Client: The target is a thioredoxin domain-containing protein from Lactobacillales: MEKNNENGMLIPQTLEEFASLVETGTHVFYFTADWCGDCVYLKPHLADIVATFPKIDFVEINRDKFIEACESMQIFGIPSLVIVRDGQEVARFVDKNRKTKGEVLSFLHTYL

The starting minibinder is: MNFDNLTIEDMKKALEFLEKEAEKYKNAKTKKGQQAYRAFSMNALALKVMIKKKASLKRLRRLLKFVHKMYKRLKKAA

Predicted structure:
């Protein structure tokens, strides 16, 4: 069973839970790490972002704990977002740059 | 292809196929090649995990049907 963080995101505890989220449903995967200066810039806005899309399950992935998942999805920088629906990558916002709330909302509104 | 008759052994062979396809695109420089890598690698990982945990054949067949459709689209685009 996944835990929810303070922002309302699912936190898979195992690679099996991650695989299940990839296979079925529409999820926004949010990639972060314990040490991530650019993630701190986005962190205060995550709850508002999640609340904007109440029908969508957001999933937090710690890059350092899910190395295989990140490799399979080519996550080269954080913070990053990937939209997956029923095993298919719909879109990605993946790079090493910090991201603003507005940029993330624009991305999500475009593809959700 | 009839996915309703697939066995666990067929699923393991499908995993080997996905891993081999992912390897072909691992160092791709084009957007389409990178998309192919991710499509094969992400679904190979999901299939491997589901086989290891003995997920239901129904779930495995659904994933494999999606992957087969994706492979045919990528092959035609190449």
């Amino acid at each position: 069973m996944e835990k929810n963080n303070e922002n309302g995101m699912l936190i898979p505890q195992t690679l099996e839970e991650f695989a299940s989220l990839v296979e079925t449903g529409t999820h926004v995967f949010y990639f972060t790490a314990d040490w991530c200066g650019d993630c701190v810039y986005l962190k205060p806005h995550l709850a508002d972002i999640v609340a904007t899309f109440p029908k969508i399950d957001f999933v937090e992935i710690n890059r350092d704990k899910f190395i295989e998942a990140c490799e399979s999805m080519q996550i080269f920088g954080i913070p990053s977002l990937v939209i997956v629906r029923d095993g298919q990558e719909v879109a990605r916002f993946v790079d090493k740059n910090r991201k603003t709330k507005g940029e993330v909302l624009s991305f999500l509104h475009t593809y959700l | 292809m009839n996915f309703d008759n697939l066995t666990i052994e067929d699923m393991k062979k499908a995993l080997e196929f996905l891993e081999k396809e992912a390897e072909k695109y691992k160092n791709a420089k084009t957007k389409k090649g990178q998309q192919a890598y991710r499509a094969f690698s992400m679904n190979a990982l999901a299939l491997k995990v589901m086989i290891k945990k003995k997920a239901s054949l129904k779930r495995l067949r659904r994933l494999l049907k999606f992957v087969h459709k994706m492979y045919k689209r990528l092959k035609k685009a190449a």

Consultant: All structures and binding changes here are a computational model's predictions, not measurements.

Client: What does Leu45→Gln + Arg62→Val do to the binder?

Consultant: The calculation strongly disfavors it and cannot place the binder reliably. Leu45, on helix 2, originally rests against target Leu15, Glu68 and Ser72, while Arg62, on helix 3, pairs with target Glu23. Losing either hydrophobic packing or charge pairing could be responsible.

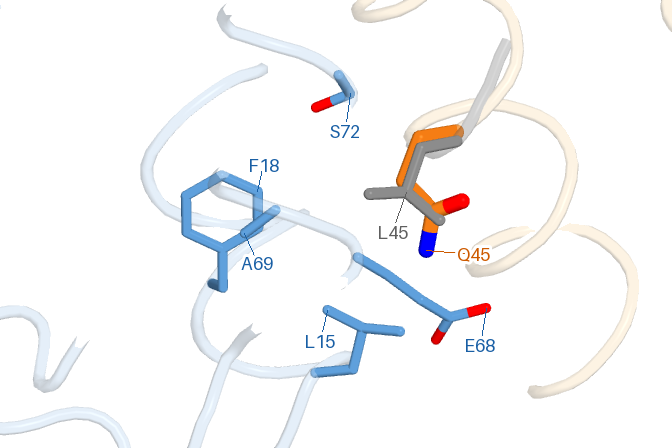
Leu45→Gln near target Leu15, Glu68 and Ser72, with the old side chain gray, the new orange and target residues blue. Each close-up shows one of several predicted models, with close polar atoms joined by dashes; some don't hold up in repeat predictions, and the text doesn't count them.

Client: And Lys48→Arg + Met50→Phe?

Consultant: This design is favored and becomes the running best. On helix 2, Arg48 forms a salt bridge with target Glu68, where lysine has no lasting contact. Phe50 extends methionine's contact with target Glu23 to Ala19 and Ser20, plausibly because its ring covers more of that helix. Either replacement may contribute.

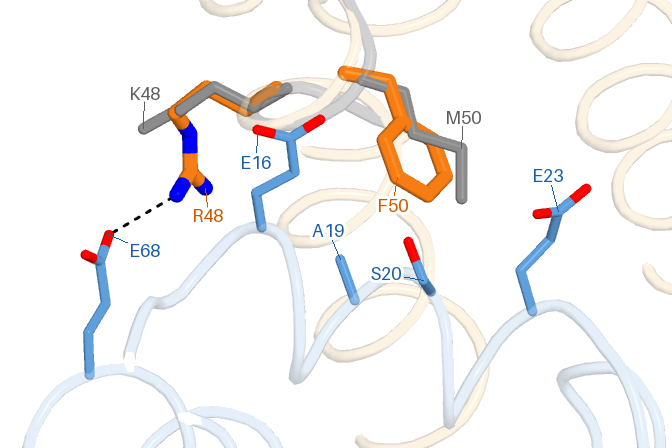
Lys48→Arg and Met50→Phe with target Ala19, Ser20, Glu23 and Glu68.

Client: Building on that, Leu45→Phe + Ala46→Glu?

Consultant: It is heavily disfavored, with no dependable binding arrangement. A ring may be too bulky for leucine's place by target Leu15, Glu68 and Ala69. Ala46 only grazes target Ala19, and glutamate would add negative charge near an acidic surface.

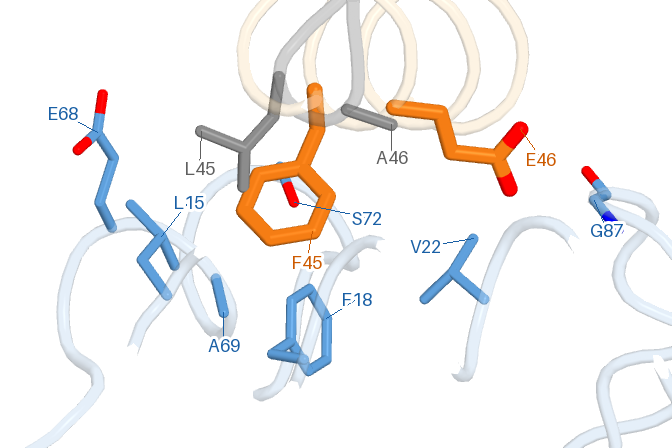
Leu45→Phe and Ala46→Glu near target Leu15, Val22 and Glu68.

Client: What about Met42→Val + Phe66→Leu?

Consultant: The calculation strongly favors this pair, our new running best. Met42 reaches target Val22, Met73 and Val84, whereas the shorter valine sits against Ser72 and Met73. On helix 3, position 66 moves from target Gly87 and Gln88 to Asp86. Smaller side chains may let the helices settle differently, though some contacts disappear, including binder Arg59's salt bridge to target Glu23.

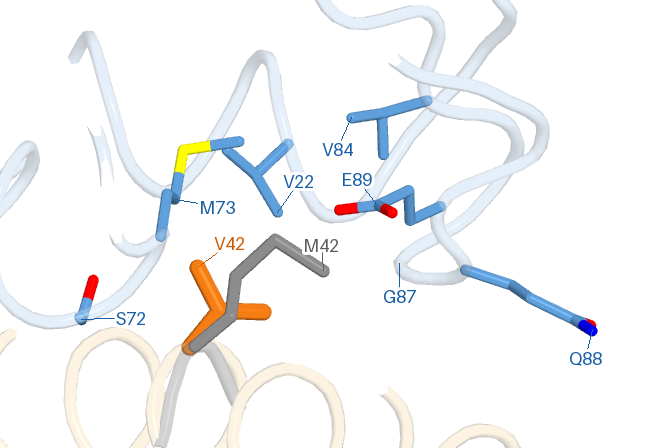
Met42→Val with target Val22, Ser72, Met73 and Val84.

Client: Next, Val42→Ala + Arg73→Ser?

Consultant: That is disfavored by a wide margin, and the binder's placement becomes uncertain. Alanine may be too small to fill the space by target Ser72 and Met73, and serine probably cannot reproduce Arg73's hydrogen bond to target Gln88.

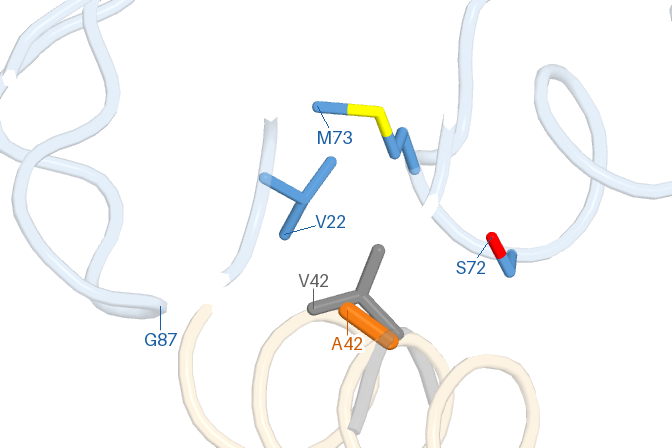
Val42→Ala near target Ser72 and Met73.

Client: How does Asn43→Leu + Ala46→Asp + Leu63→Val fare?

Consultant: It is strongly disfavored, yielding no trustworthy complex. Leucine's side chain cannot make Asn43's hydrogen bond to the target's Gly87 backbone. Ala46 and Leu63 both lie against target Glu23 in the running best, so aspartate could repel it and valine fall short.

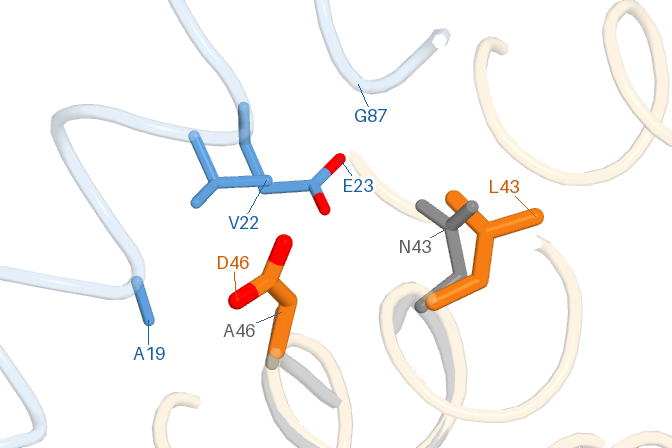
Ala46→Asp and Asn43→Leu near target Glu23 and Gly87.

Client: And Arg38→Tyr + Arg48→Lys?

Consultant: The calculation weighs heavily against it and finds no reliable arrangement. Arg38, on helix 2, lies along target Met73, hydrogen-bonds to Gln74 and pairs with Glu89. Neutral tyrosine gives up that salt bridge, which may outweigh relieving repulsion from target Arg92. Lys48 may also lose the link to target Glu68.

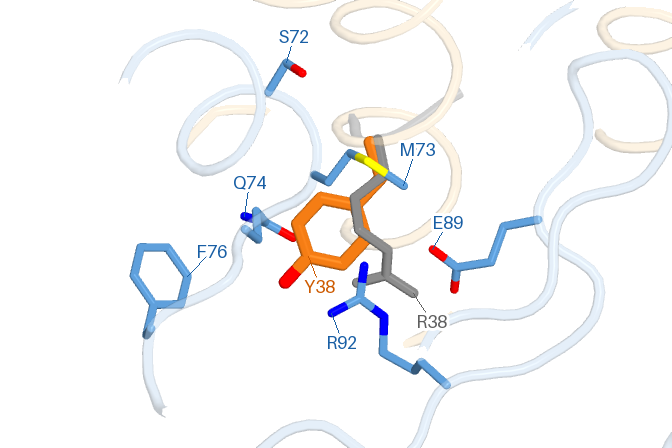
Arg38→Tyr near target Met73, Gln74, Glu89 and Arg92.

Client: What happens with Lys26→Arg + Arg62→Glu?

Consultant: It is sharply disfavored. Arg26, on helix 1, gains a backbone hydrogen bond with target Gln74, but Glu62 loses arginine's hydrogen bonds to target Thr24 and the Glu23 backbone. Reversing the charge near Glu23 is a plausible cause.

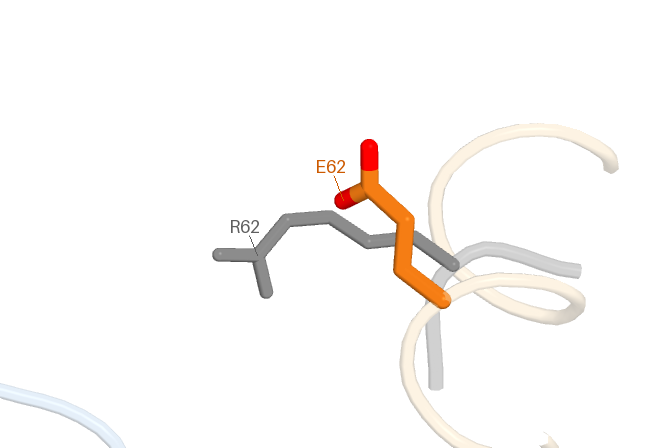
Arg62→Glu on the binder.

Client: Then Val49→Ile + Arg62→Asn?

Consultant: This design is disfavored. Ile49, on helix 2, touches target Leu15 and Glu16 just as valine does, although binder Leu45 loses Leu15. Asn62 makes no lasting contact, suggesting that arginine's reach and charge matter.

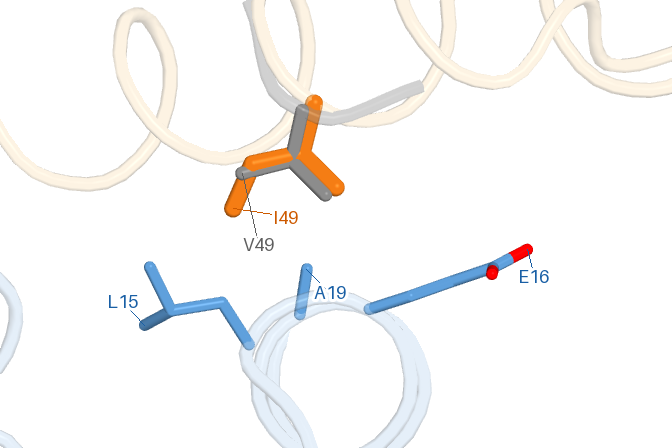
Val49→Ile with target Leu15, Glu16 and Ala19.

Client: What of Asn43→Leu + Leu63→Gln + Arg73→Trp?

Consultant: The calculation strongly disfavors it. Gln63 adds a hydrogen bond to target Glu23, but those from binder positions 43 and 73 to target Gly87 and Gln88 vanish, as does binder Ser41's to the target's Ser72 backbone. Those losses apparently outweigh the gain.

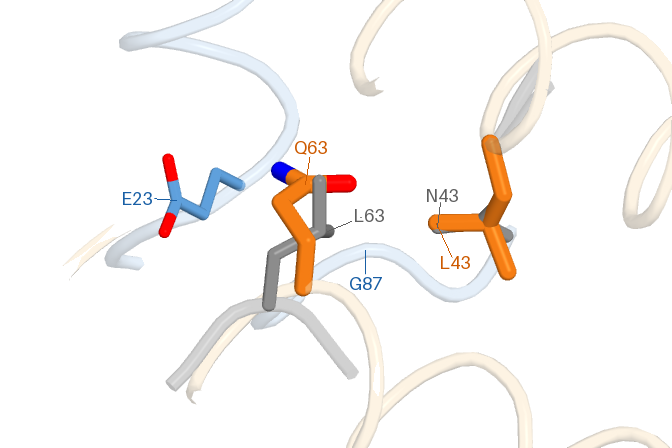
Leu63→Gln and Asn43→Leu with target Glu23 and Gly87.

Client: And Arg38→Tyr + Asn43→Arg + Val49→Trp?

Consultant: Heavily disfavored, with the binding geometry unresolved. The replacements remove the salt bridge to target Glu89, put a long side chain at the short link to Gly87, and may crowd Leu15 and Glu16. Their effects cannot be separated.

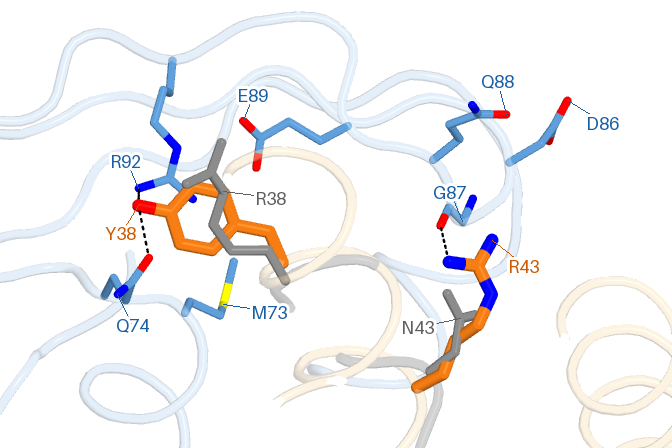
Arg38→Tyr and Asn43→Arg near target Gly87, Glu89 and Arg92.

Client: How about Thr30→Ser + Tyr37→Phe + Leu66→Arg?

Consultant: This design is strongly favored and takes over as the running best. Where leucine merely touches target Asp86, Arg66 hydrogen-bonds to the backbones of Asp86 and Glu23. Binder Val42 also gains target Phe18 and Val22, and binder Gln35 bonds to the target's Glu89 backbone. Loop position 30 stays off the interface, and Phe37 largely gives up tyrosine's contact with target Gln74. Arg66 is the likeliest contributor, though it is not tested alone.

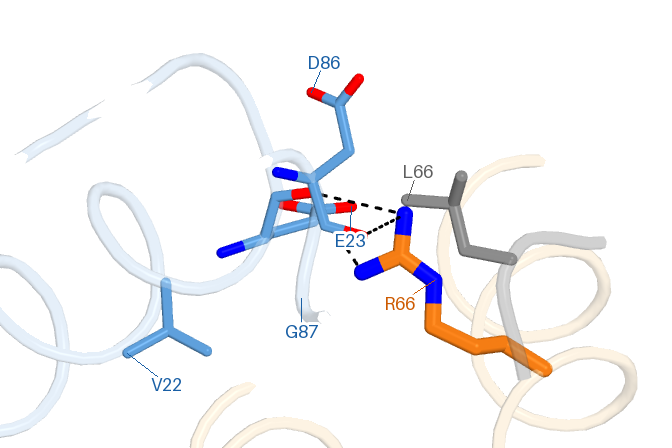
Leu66→Arg with target Glu23 and Asp86.

Client: From there, Gln35→Lys + Ala39→Val?

Consultant: It is disfavored by a large margin. Neither new residue on helix 2 holds a target contact. The binder loses its hydrogen bonds to the target's Glu89 and Gly87 backbones, and Val42 leaves target Phe18 and Val22, suggesting a shifted helix.

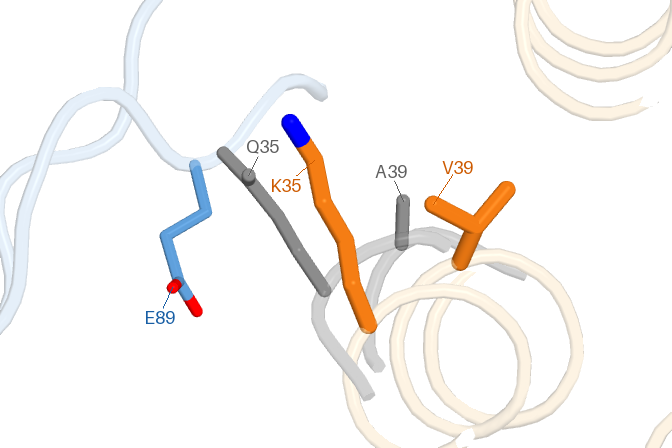
Gln35→Lys and Ala39→Val with target Glu89.

Client: What about Lys26→Leu + Val49→Asp + Arg73→Lys?

Consultant: The calculation strongly disfavors it and settles on no clear arrangement. Lys26 and Arg73 only brush the target, so suspicion falls on Asp49, which puts negative charge where valine nestles against target Leu15, Glu16 and Ala19.

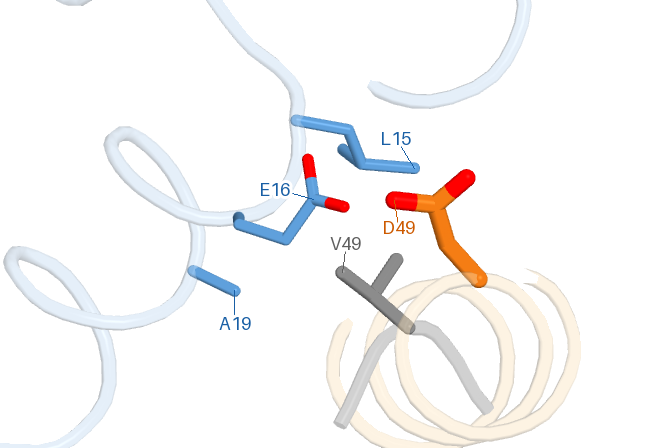
Val49→Asp near target Leu15, Glu16 and Ala19.

Client: And Val42→Ala + Leu45→Gln?

Consultant: That pair is heavily disfavored. Ala42 loses target Phe18 and only skims Val22, Ser72 and Met73. Gln45 keeps target Ser72 but loses Leu15 and Glu68. Both appear to weaken the hydrophobic center of the interface.

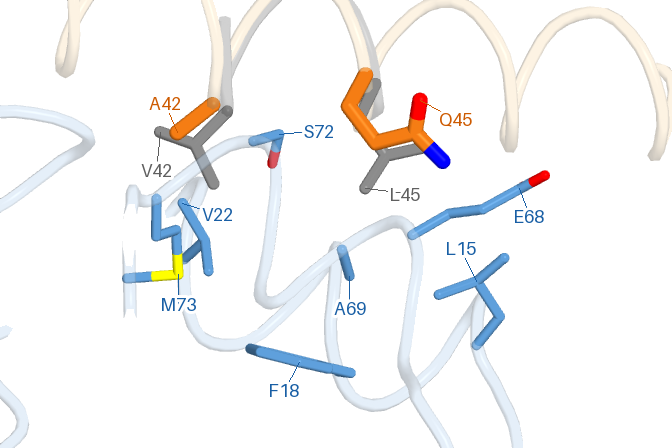
Leu45→Gln and Val42→Ala with target Leu15, Phe18, Val22 and Met73.

Client: What does Asn5→Lys + Gln35→Lys give?

Consultant: The calculation is essentially indifferent, so the running best stands. Loop position 5 stays clear of the target, and here Lys35 preserves the hydrogen bond to the target's Glu89 backbone. Lysine can apparently be tolerated there.

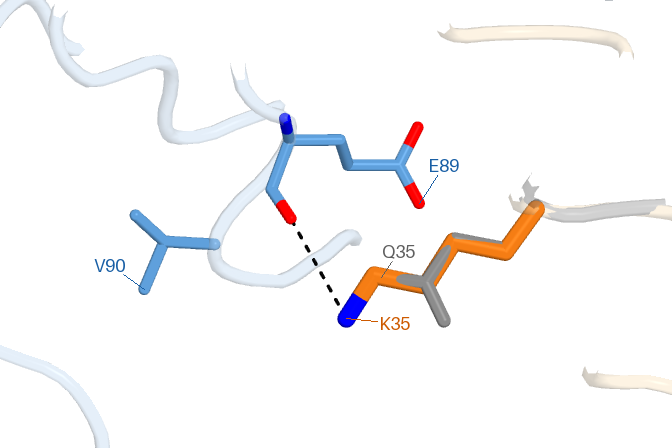
Gln35→Lys with target Glu89 and Val90.

Client: And Ala39→Val + Lys52→Glu?

Consultant: It is disfavored. Neither position has a lasting target contact before or after, yet binder Gln35 loses target Glu89, and Val42 again loses target Phe18 and Val22. Both designs containing Val39 show this shift, suggesting that its extra bulk disturbs the helix indirectly.

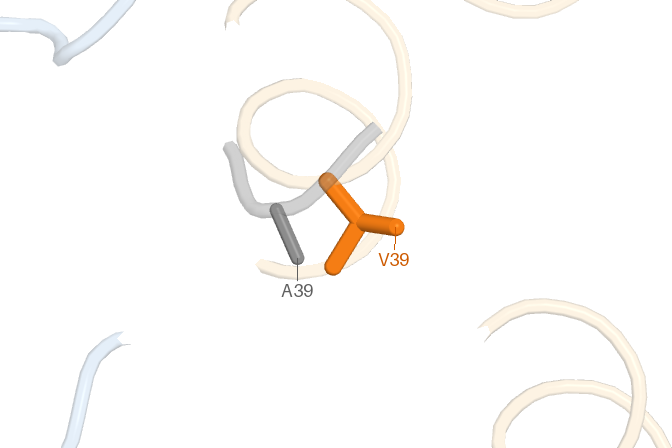
Ala39→Val on the binder.

Client: How about Lys20→Arg + Leu64→Ile?

Consultant: It is neither favored nor disfavored. These conservative replacements, on helices 1 and 3, leave both positions without steady target contacts.

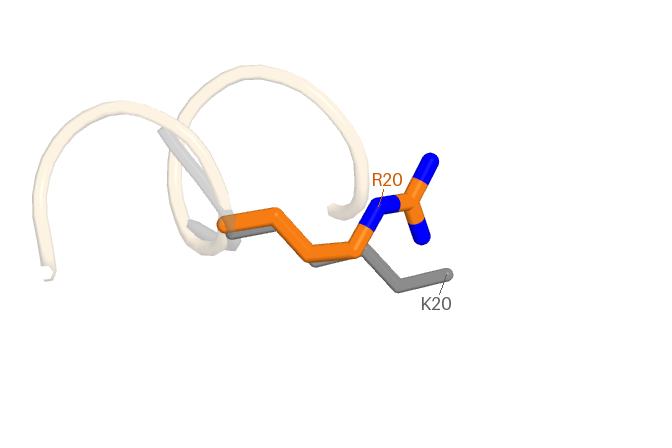
Lys20→Arg on the binder.

Client: Which design comes out best overall?

Consultant: The one carrying Thr30→Ser + Tyr37→Phe + Met42→Val + Lys48→Arg + Met50→Phe + Phe66→Arg. It is strongly favored over the start, with a confidently predicted interface.

Its sequence is: MNFDNLTIEDMKKALEFLEKEAEKYKNAKSKKGQQAFRAFSVNALALRVFIKKKASLKRLRRLLKRVHKMYKRLKKAA

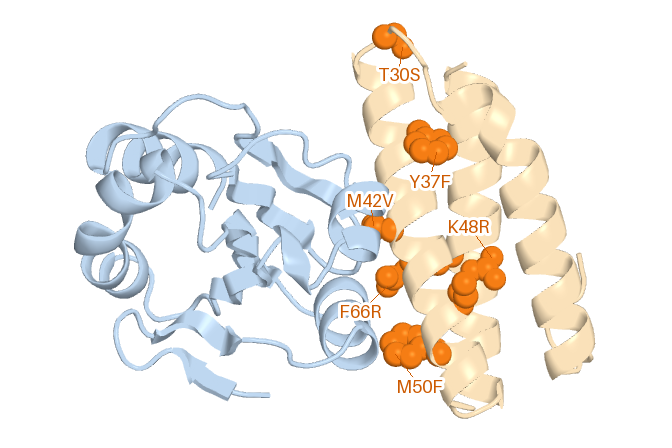
The final complex, with the target pale blue, the binder pale orange and side chains that differ from the start as orange spheres.

Client: So what does this target want from a binder?

Consultant: The predictions favor a hydrophobic stripe on binder helix 2: Val42 against target Phe18, Val22 and Met73, Leu45 and Val49 against Leu15, small Ala46 by Ala19, and Phe50 across Ala19, Ser20 and Glu23.

Around it they favor arginines: binder Arg38 pairing with target Glu89, Arg59 and Arg62 with Glu23, and Arg66 reaching the Glu23 and Asp86 backbones. Polar Gln35, Ser41 and Asn43 bond to the target backbone at Glu89, Ser72 and Gly87, respectively. Arg48's salt bridge does not persist in the final design.

They argue against acids at binder positions 46, 49 and 62, alanine at 42, valine at 39, polar or aromatic residues at 45, and replacing Arg38, Asn43 or Arg62. Since the replacements come in groups, each individual preference remains an inference.